Client: The target is Immunity protein 35 domain-containing protein, from Flavobacteriales.

Target sequence: MMITKEEAYHKIKSYLDKNINYSSIDSVDKIALTLKDEMAYPIAYGKYKGEKINYYAISYGEIWGMEERSMGILIHAKSGEILYIITPHGYLDIDEEE

Starting minibinder: NEKRRFAIDASLQYITIIIKSAKNFTPEEREKQRKLLRAIIAEIKELGGLAELRKHAKELRERSSPEQALAVDDLERMIREAEQ

The two are predicted to dock like this:
């Protein structure tokens, strides 16, 4: 059973509030659900590398110099585990202990 | 070249996130997303990944909902621009 988009949003926002100096976060209605059956390729990074999984993702902003940069953050749609952050240049780990 | 492949894959996944989040955008939000898409495509091109991007865009078109159609249109147009 998958978590709801509202649950995914709250988990992501809680992580960002604790760990990231973000400037903005997209609203919950812009959360994107990707189903494993839609994936052409498995997850390429982190704990689930090599697997196709259901995941939610949302964008948030960080200020870099004078400009806000967009970042993506992924969360496992079943477990609610935050997976990693996507930048235009690659991946950032989620390795903060709770 | 594993490092280049990881960068291309990350960029392709981010494009998927952008496309799947694209609904009911204001004109300002659409233009912001277009600028972001152009930047990502330029990086994919520099990494030599336009063939992978074209394949990815075809898959997005095949699996997209009507709500995502305008975003996929923008993506396909920007890929063509990058190829010229």
């Amino acid at each position: 059973m998958m978590i709801t988009k509202e649950e995914a949003y709250h988990k992501i926002k809680s992580y960002l509030d604790k760990n990231i100096n973000y400037s903005s976060i997209d609203s919950v209605d812009k959360i994107a659900l990707t189903l494993k059956d839609e994936m052409a390729y498995p997850i390429a990074y982190g704990k689930y590398k090599g697997e196709k999984i259901n995941y939610y993702a949302i964008s948030y902003g960080e200020i870099w110099g004078m400009e806000e940069r967009s970042m993506g953050i992924l969360i496992h749609a079943k477990s609610g585990e935050i997976l990693y952050i996507i930048t235009p240049h690659g991946y950032l780990d989620i390795d903060e202990e709770e | 070249n594993e490092k280049r492949r990881f960068a291309i894959d990350a960029s392709l996944q981010y494009i998927t996130i952008i496309i799947k989040s694209a609904k009911n955008f204001t004109p300002e939000e659409r233009e912001k997303q277009r600028k972001l898409l152009r930047a990502i495509i330029a990086e994919i091109k520099e990494l030599g990944g336009l063939a992978e991007l074209r394949k990815h865009a075809k898959e997005l078109r095949e699996r997209s909902s009507p709500e995502q159609a305008l975003a996929v249109d923008d993506l396909e147009r920007m890929i063509r621009e990058a190829e010229q």

Consultant: Every structure and binding outcome discussed here is a computational prediction, not a measurement.

Client: The first step is S11F in the binder. What happens?

Consultant: Computed binding goes down sharply. Ser11, on the binder's first helix, hydrogen-bonds to the backbone of target Pro88. Phenylalanine cannot make that bond and needs far more room. Crowding is a plausible cause, but the variant has no reliable pose in which to check it.

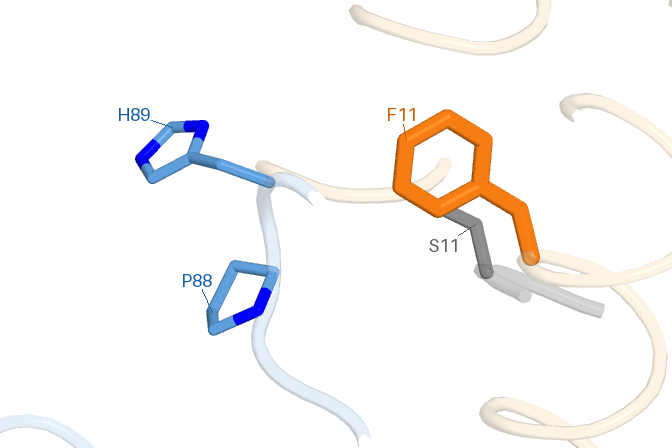
S11F beside target Pro88 and His89, with the old side chain in gray, the new one in orange and target residues in blue. Dashes in these pictures mark polar contacts in a single prediction; the text follows the consensus of the predictions, so the two can differ.

Client: What about S11F/E43K?

Consultant: Predicted binding is reduced relative to the start. Besides the Ser11 bond, this pair gives up Glu43 on the binder's second helix, which hydrogen-bonds to target His89. The drop is smaller than with S11F alone, but the binder's placement is again uncertain, so I can't say what the lysine contributes.

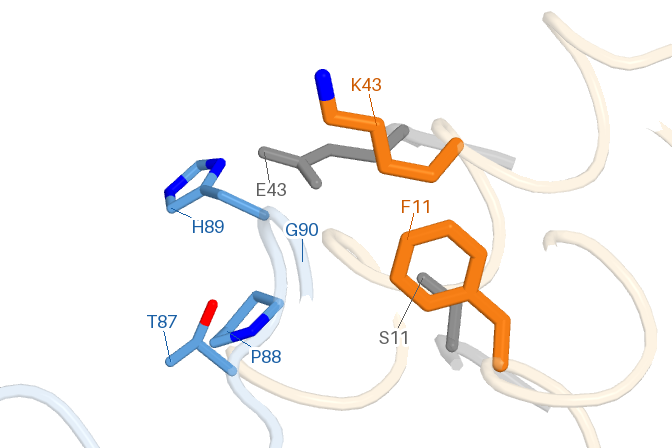
S11F/E43K with target Thr87, Pro88, His89 and Gly90.

Client: How does A10F/I17M fare?

Consultant: It is predicted to be highly damaging. Both positions lie on the binder's first helix, where Ala10 rests against target Gly90 and Tyr91, and Ile17 against target Ala57. An alanine so close to the target may leave little space for a ring. However, no dependable pose emerges, and the two mutations can't be judged separately.

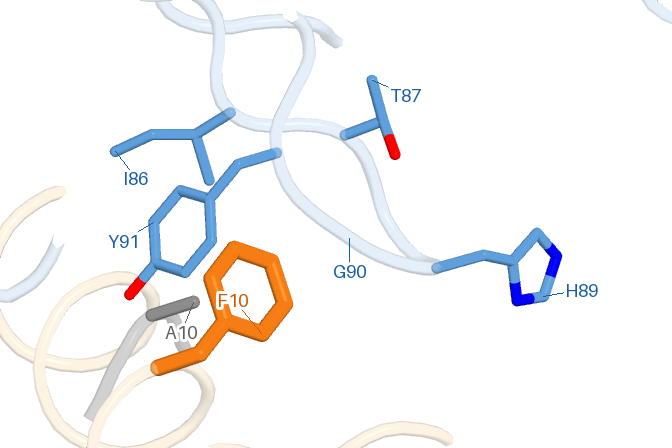
A10F with target Ile86, His89, Gly90 and Tyr91.

Client: And A10D/K20D?

Consultant: Predicted binding is greatly reduced, and the binder has no trustworthy placement. In the start, binder Lys20 forms a salt bridge with target Glu38, bonds to the backbone of target Leu33 and touches target Thr34. Aspartate there could turn attraction into repulsion, while aspartate at binder position 10 would put a charge into a snug methyl contact. Either could be responsible.

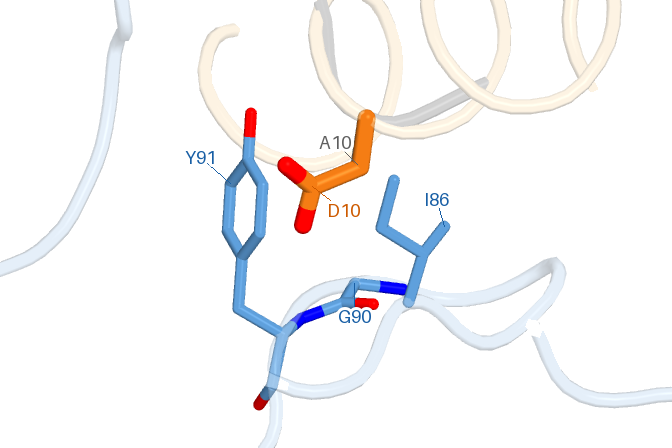
A10D laid onto the earlier design's pose, with target Ile86, Gly90 and Tyr91.

Client: What does A39Q do?

Consultant: Computed binding goes up by a large margin, so this variant becomes the parent, the design on which further mutations are made and judged. Neither alanine nor glutamine at this second-helix position holds a steady target contact at this step. One turn along, though, binder Glu43 gains a salt bridge with target Arg69. The benefit may be indirect, and the contacts don't fully explain its size.

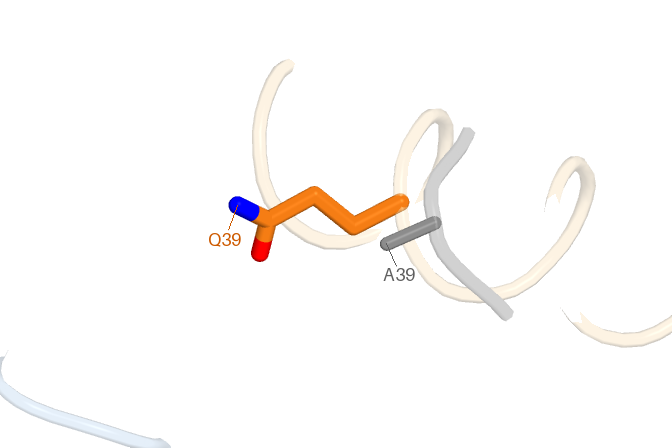
A39Q, with no target residue near enough to be drawn.

Client: On that parent, what is the effect of M78L?

Consultant: The mutation is predicted to be strongly deleterious. Position 78 is on the binder's fourth helix, and neither side chain steadily touches the target. Yet the interface rearranges: binder Gln13 loses its contacts with target Tyr55 and Tyr84, and binder Tyr14 its hydrogen bond to target Ser59, while new contacts form at target Ile86 and Pro88. Perhaps branched leucine alters how the binder's helices fit together.

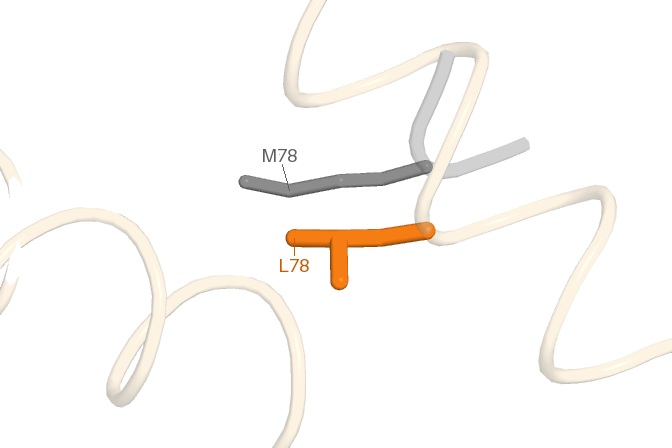
M78L, with no target residue within drawing range.

Client: How about F6I?

Consultant: Predicted binding is improved, and F6I joins A39Q in the parent. Phe6, early in the binder's first helix, only grazes target Tyr91, whereas isoleucine settles against it. Binder Ala7 also gains contact with target His89, and binder Asn24 bonds to the backbone of target Asp29, although binder Ala10 and Lys20 give up some contacts. The more compact hydrophobic side chain seems to fit better beside the tyrosine.

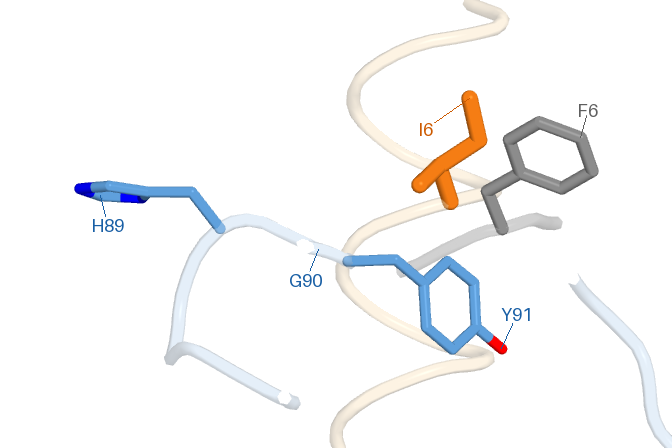
F6I next to target His89, Gly90 and Tyr91.

Client: What comes of Q13I?

Consultant: Computed binding goes down steeply. Gln13, on the binder's first helix, hydrogen-bonds to target Tyr84 and lies against both it and target Ile86. Isoleucine finds hydrophobic partners in target Tyr55, Leu74 and Ile86, but cannot supply that bond. The pose shifts, and the bridge from binder Glu43 to target Arg69 is among the losses. I infer that glutamine's polar tip helps hold the helix in register.

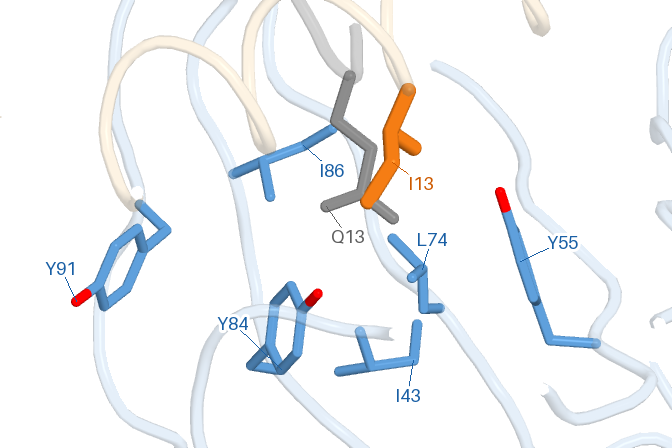
Q13I among target Tyr55, Leu74, Tyr84 and Ile86.

Client: And S21Q?

Consultant: That one is predicted to be deleterious. Ser21, near the end of the binder's first helix, brushes target Lys30 and Ala32. Glutamine makes a hydrogen bond to the backbone of that lysine, but binder Asn24 loses its bond to target Asp29, and binder Tyr14 changes partners. The longer side chain may gain its bond at the expense of the surrounding fit.

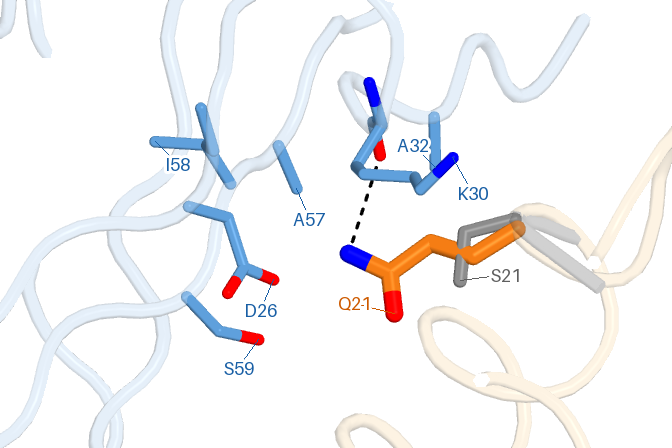
S21Q with target Asp26, Lys30, Ala32 and Ser59.

Client: What happens with F25M?

Consultant: Predicted binding is reduced. Phe25, in the loop after the binder's first helix, lies against target Lys30, which methionine hardly reaches. A flat ring probably covers the lysine's hydrocarbon stem better than a thin, flexible chain. Some contacts appear elsewhere, but binder Asn24 loses its bond to target Asp29 and binder Glu43 its bridge to target Arg69.

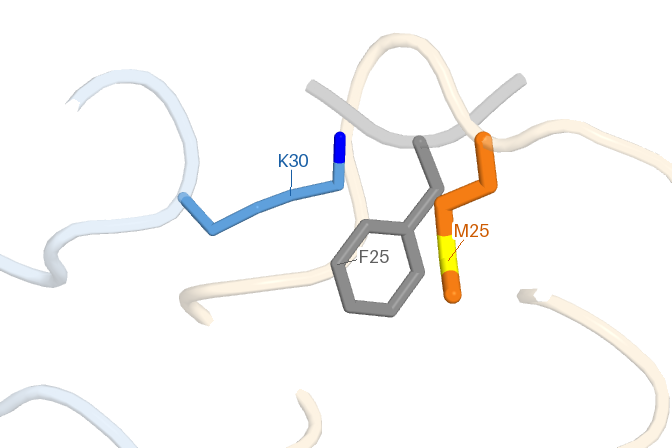
F25M beside target Lys30.

Client: How does Y14R/L36K compare with the parent?

Consultant: The pair is predicted to be advantageous, and both mutations are carried forward. On the binder's first helix, Tyr14 hydrogen-bonds to target Ser59 and covers target Ser70, Met71, Gly72 and Ile86. Arginine instead bonds to the backbone of target Ser70 and lies along target Ile86 and Pro88. On the second helix, binder Leu36 touches target Ser70, whereas lysine forms a salt bridge with target Asp26.

Binder Ile17 also gains contact with target Ile58 and Gly72, and binder Ser21 bonds to the backbone of target Lys30, though binder Asn24 and Glu59 lose contacts. Long side chains with charged tips can combine packing with polar bonds, which may suit this mixed surface. Neither mutation can take the credit alone.

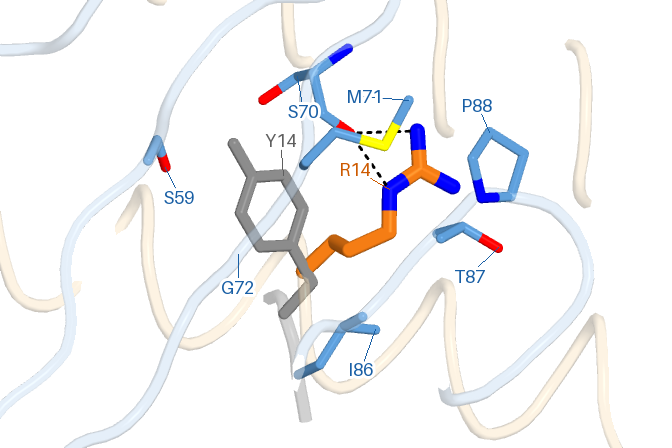
Y14R with target Ser59, Ser70, Met71, Gly72, Ile86 and Pro88.

Client: With those in place, what does A7T do?

Consultant: Predicted binding is essentially unchanged, so the parent stays. Ala7, on the binder's first helix, sits against target His89, while threonine only skims that histidine and target Pro88. Loosening this small contact appears to cost little.

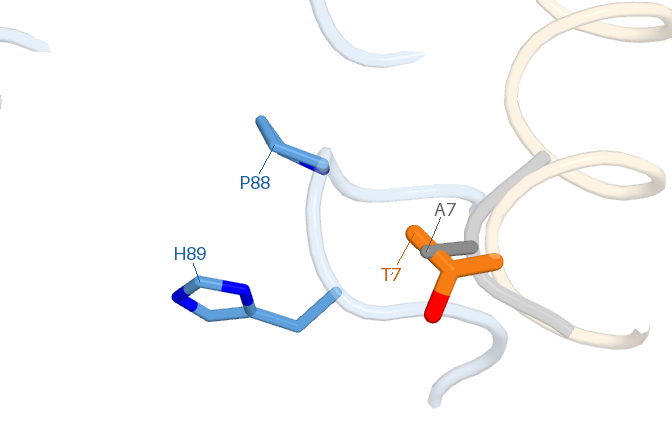
A7T near target Pro88 and His89.

Client: And K20R?

Consultant: It is predicted to be neutral and isn't kept. Binder Lys20 touches target Thr34 and pairs with the charge of target Glu38, whereas arginine hydrogen-bonds to that glutamate's backbone. The positive charge remains, and one polar interaction seems to stand in for the other.

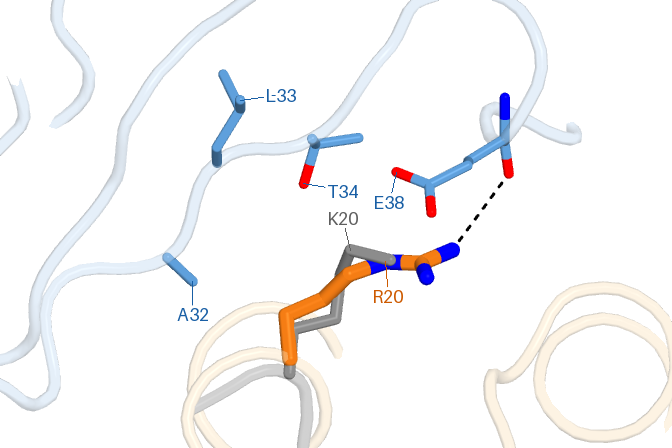
K20R with target Ala32, Leu33, Thr34 and Glu38.

Client: What about R14L?

Consultant: Computed binding stays about level, and the parent retains Arg14. Leucine gives up the bond to the backbone of target Ser70 but nestles against target Ser70, Met71 and Ile86. A positive charge therefore seems unnecessary at binder position 14. This still doesn't assign the earlier gain to L36K, since both leucine and arginine might fit better than tyrosine.

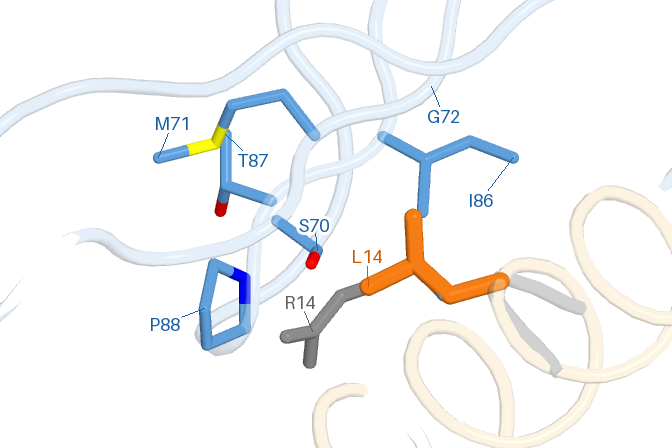
R14L with target Ser70, Met71, Ile86 and Pro88.

Client: How does A10L turn out?

Consultant: This step is predicted to be damaging. Leucine keeps the contacts that binder Ala10 has with target Gly90 and Tyr91, and adds target Ile86 and His89. But binder Ile6 comes away from target Tyr91, binder Ala7 from target His89, and binder Glu59 from target Tyr41. The larger side chain may act as a wedge, touching more of the target while lifting other residues off it.

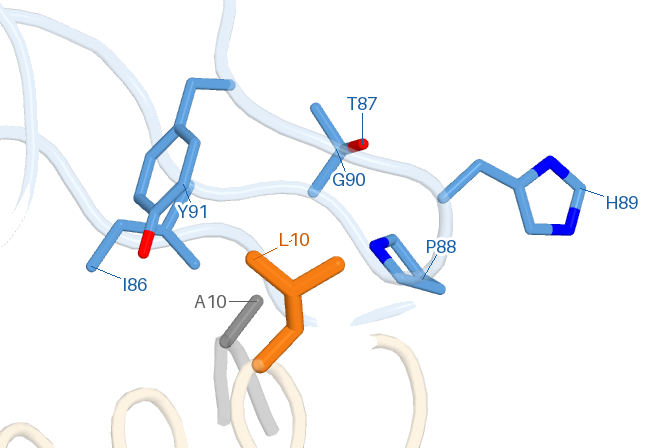
A10L against target Ile86, His89, Gly90 and Tyr91.

Client: What is the result of A7V?

Consultant: Valine is predicted to be tolerated, with no clear gain, so the parent keeps Ala7. Both side chains rest on target His89, and an added contact between binder Lys36 and target Ser70 makes no evident difference. Together with A7T, this suggests that position 7 has room for a small branched residue.

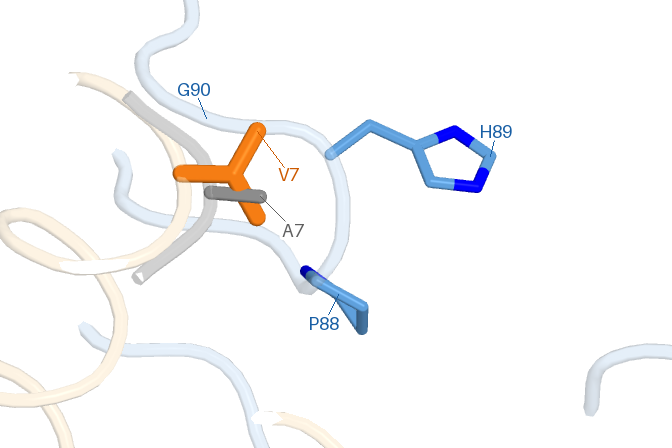
A7V beside target Pro88, His89 and Gly90.

Client: And I6L?

Consultant: Predicted binding is about the same, and Ile6 stays in the binder. Leucine preserves the contact with target Tyr91 and also reaches target Gly90. The two side chains match in size and differ in branching, a detail to which this site seems indifferent.

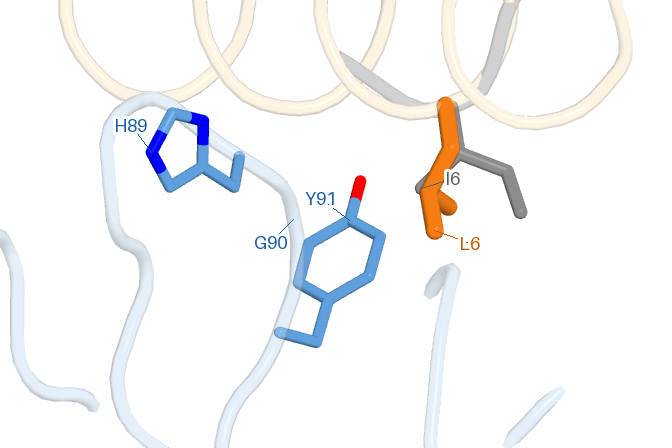
I6L with target His89, Gly90 and Tyr91.

Client: What does A10F/R63Y give?

Consultant: Computed binding goes far down, with no credible pose. In the parent, Ala10 lies against target Gly90 and Tyr91, and Arg63, on the binder's third helix, against target Ala40. Every tested variant that replaces Ala10 does worse, so phenylalanine is the natural suspect, but R63Y could contribute too.

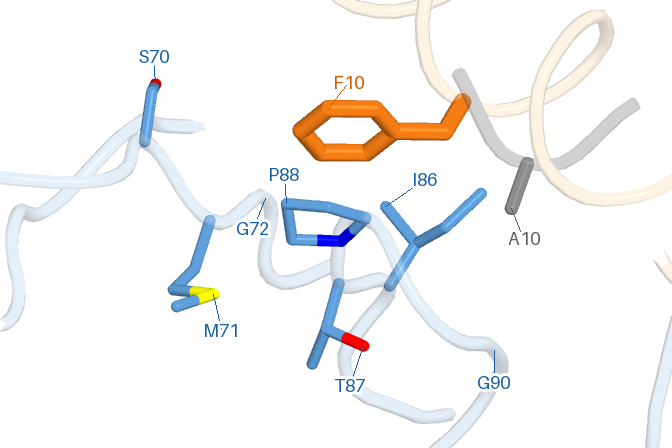
A10F with target Ser70, Met71, Gly72, Ile86, Pro88 and Gly90.

Client: How about E43L?

Consultant: The mutation is predicted to be neutral and is not carried forward. Binder Glu43 forms a salt bridge with target Arg69, whereas leucine leans on target Pro88, and binder Lys36 picks up contact with target Ser70. The new packing apparently offsets the lost charge pair, so that bridge looks replaceable.

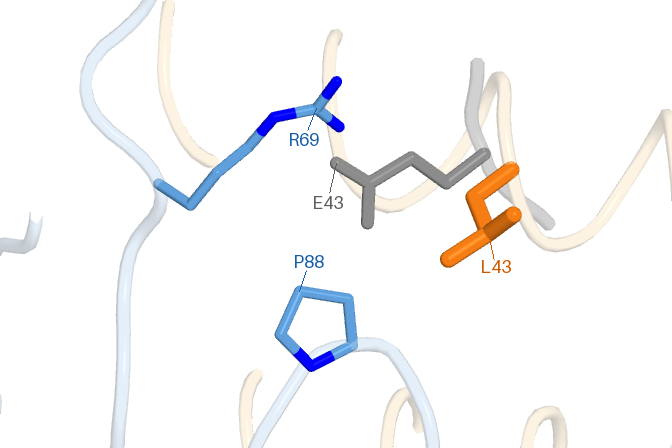
E43L with target Arg69 and Pro88.

Client: Which design ranks highest overall?

Consultant: The one carrying F6I/Y14R/L36K/A39Q. Its predicted binding is greatly improved over the start, and its interface is modelled with confidence.

Final sequence: NEKRRIAIDASLQRITIIIKSAKNFTPEEREKQRKKLRQIIAEIKELGGLAELRKHAKELRERSSPEQALAVDDLERMIREAEQ

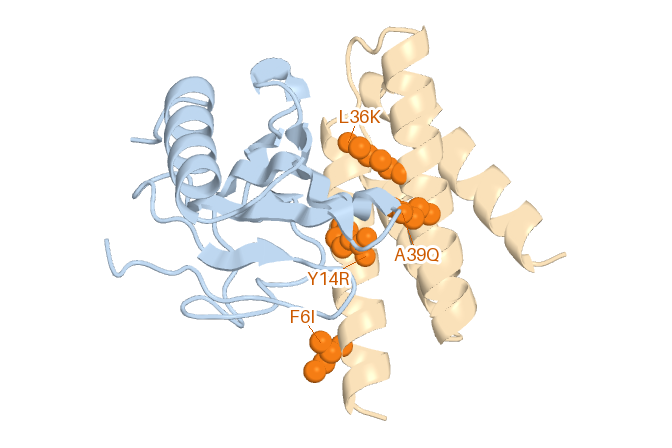
The whole final complex, with the target in pale blue, the binder in pale orange and side chains that differ from the start as orange spheres.

Client: So what does this target want from a binder?

Consultant: The predictions favor a first helix that fits closely along the target's strands and its loop from Pro88 to Tyr91. On that binder helix, they favor isoleucine or leucine at position 6, a small residue at 7, alanine at 10 and glutamine at 13. Position 14 accepts arginine or leucine against target Ile86, and binder Ile17 covers target Ala57, Ile58 and Gly72. Lysine or arginine at binder position 20 suits target Glu38, while serine at 21 and phenylalanine at 25 suit target Lys30.

The second helix adds polar support in the final model, where binder Glu29, Lys36 and Glu43 pair with target Lys30, Asp26 and Arg69 respectively, though leucine serves about as well at 43. Binder Gln39 brings the largest predicted gain, and in the final complex it hydrogen-bonds to the backbone of target Glu68. From the third helix, binder Glu59 and Arg63 meet target Tyr41 and Ala40.

In the binder, the predictions argue against bulk at positions 10 and 11, isoleucine at 13, glutamine at 21, methionine at 25 and the pair of aspartates at 10 and 20. They also disfavor leucine at 78, away from the interface. A mutation that gains contacts of its own can still lower computed binding, so judge it by what happens across the whole interface.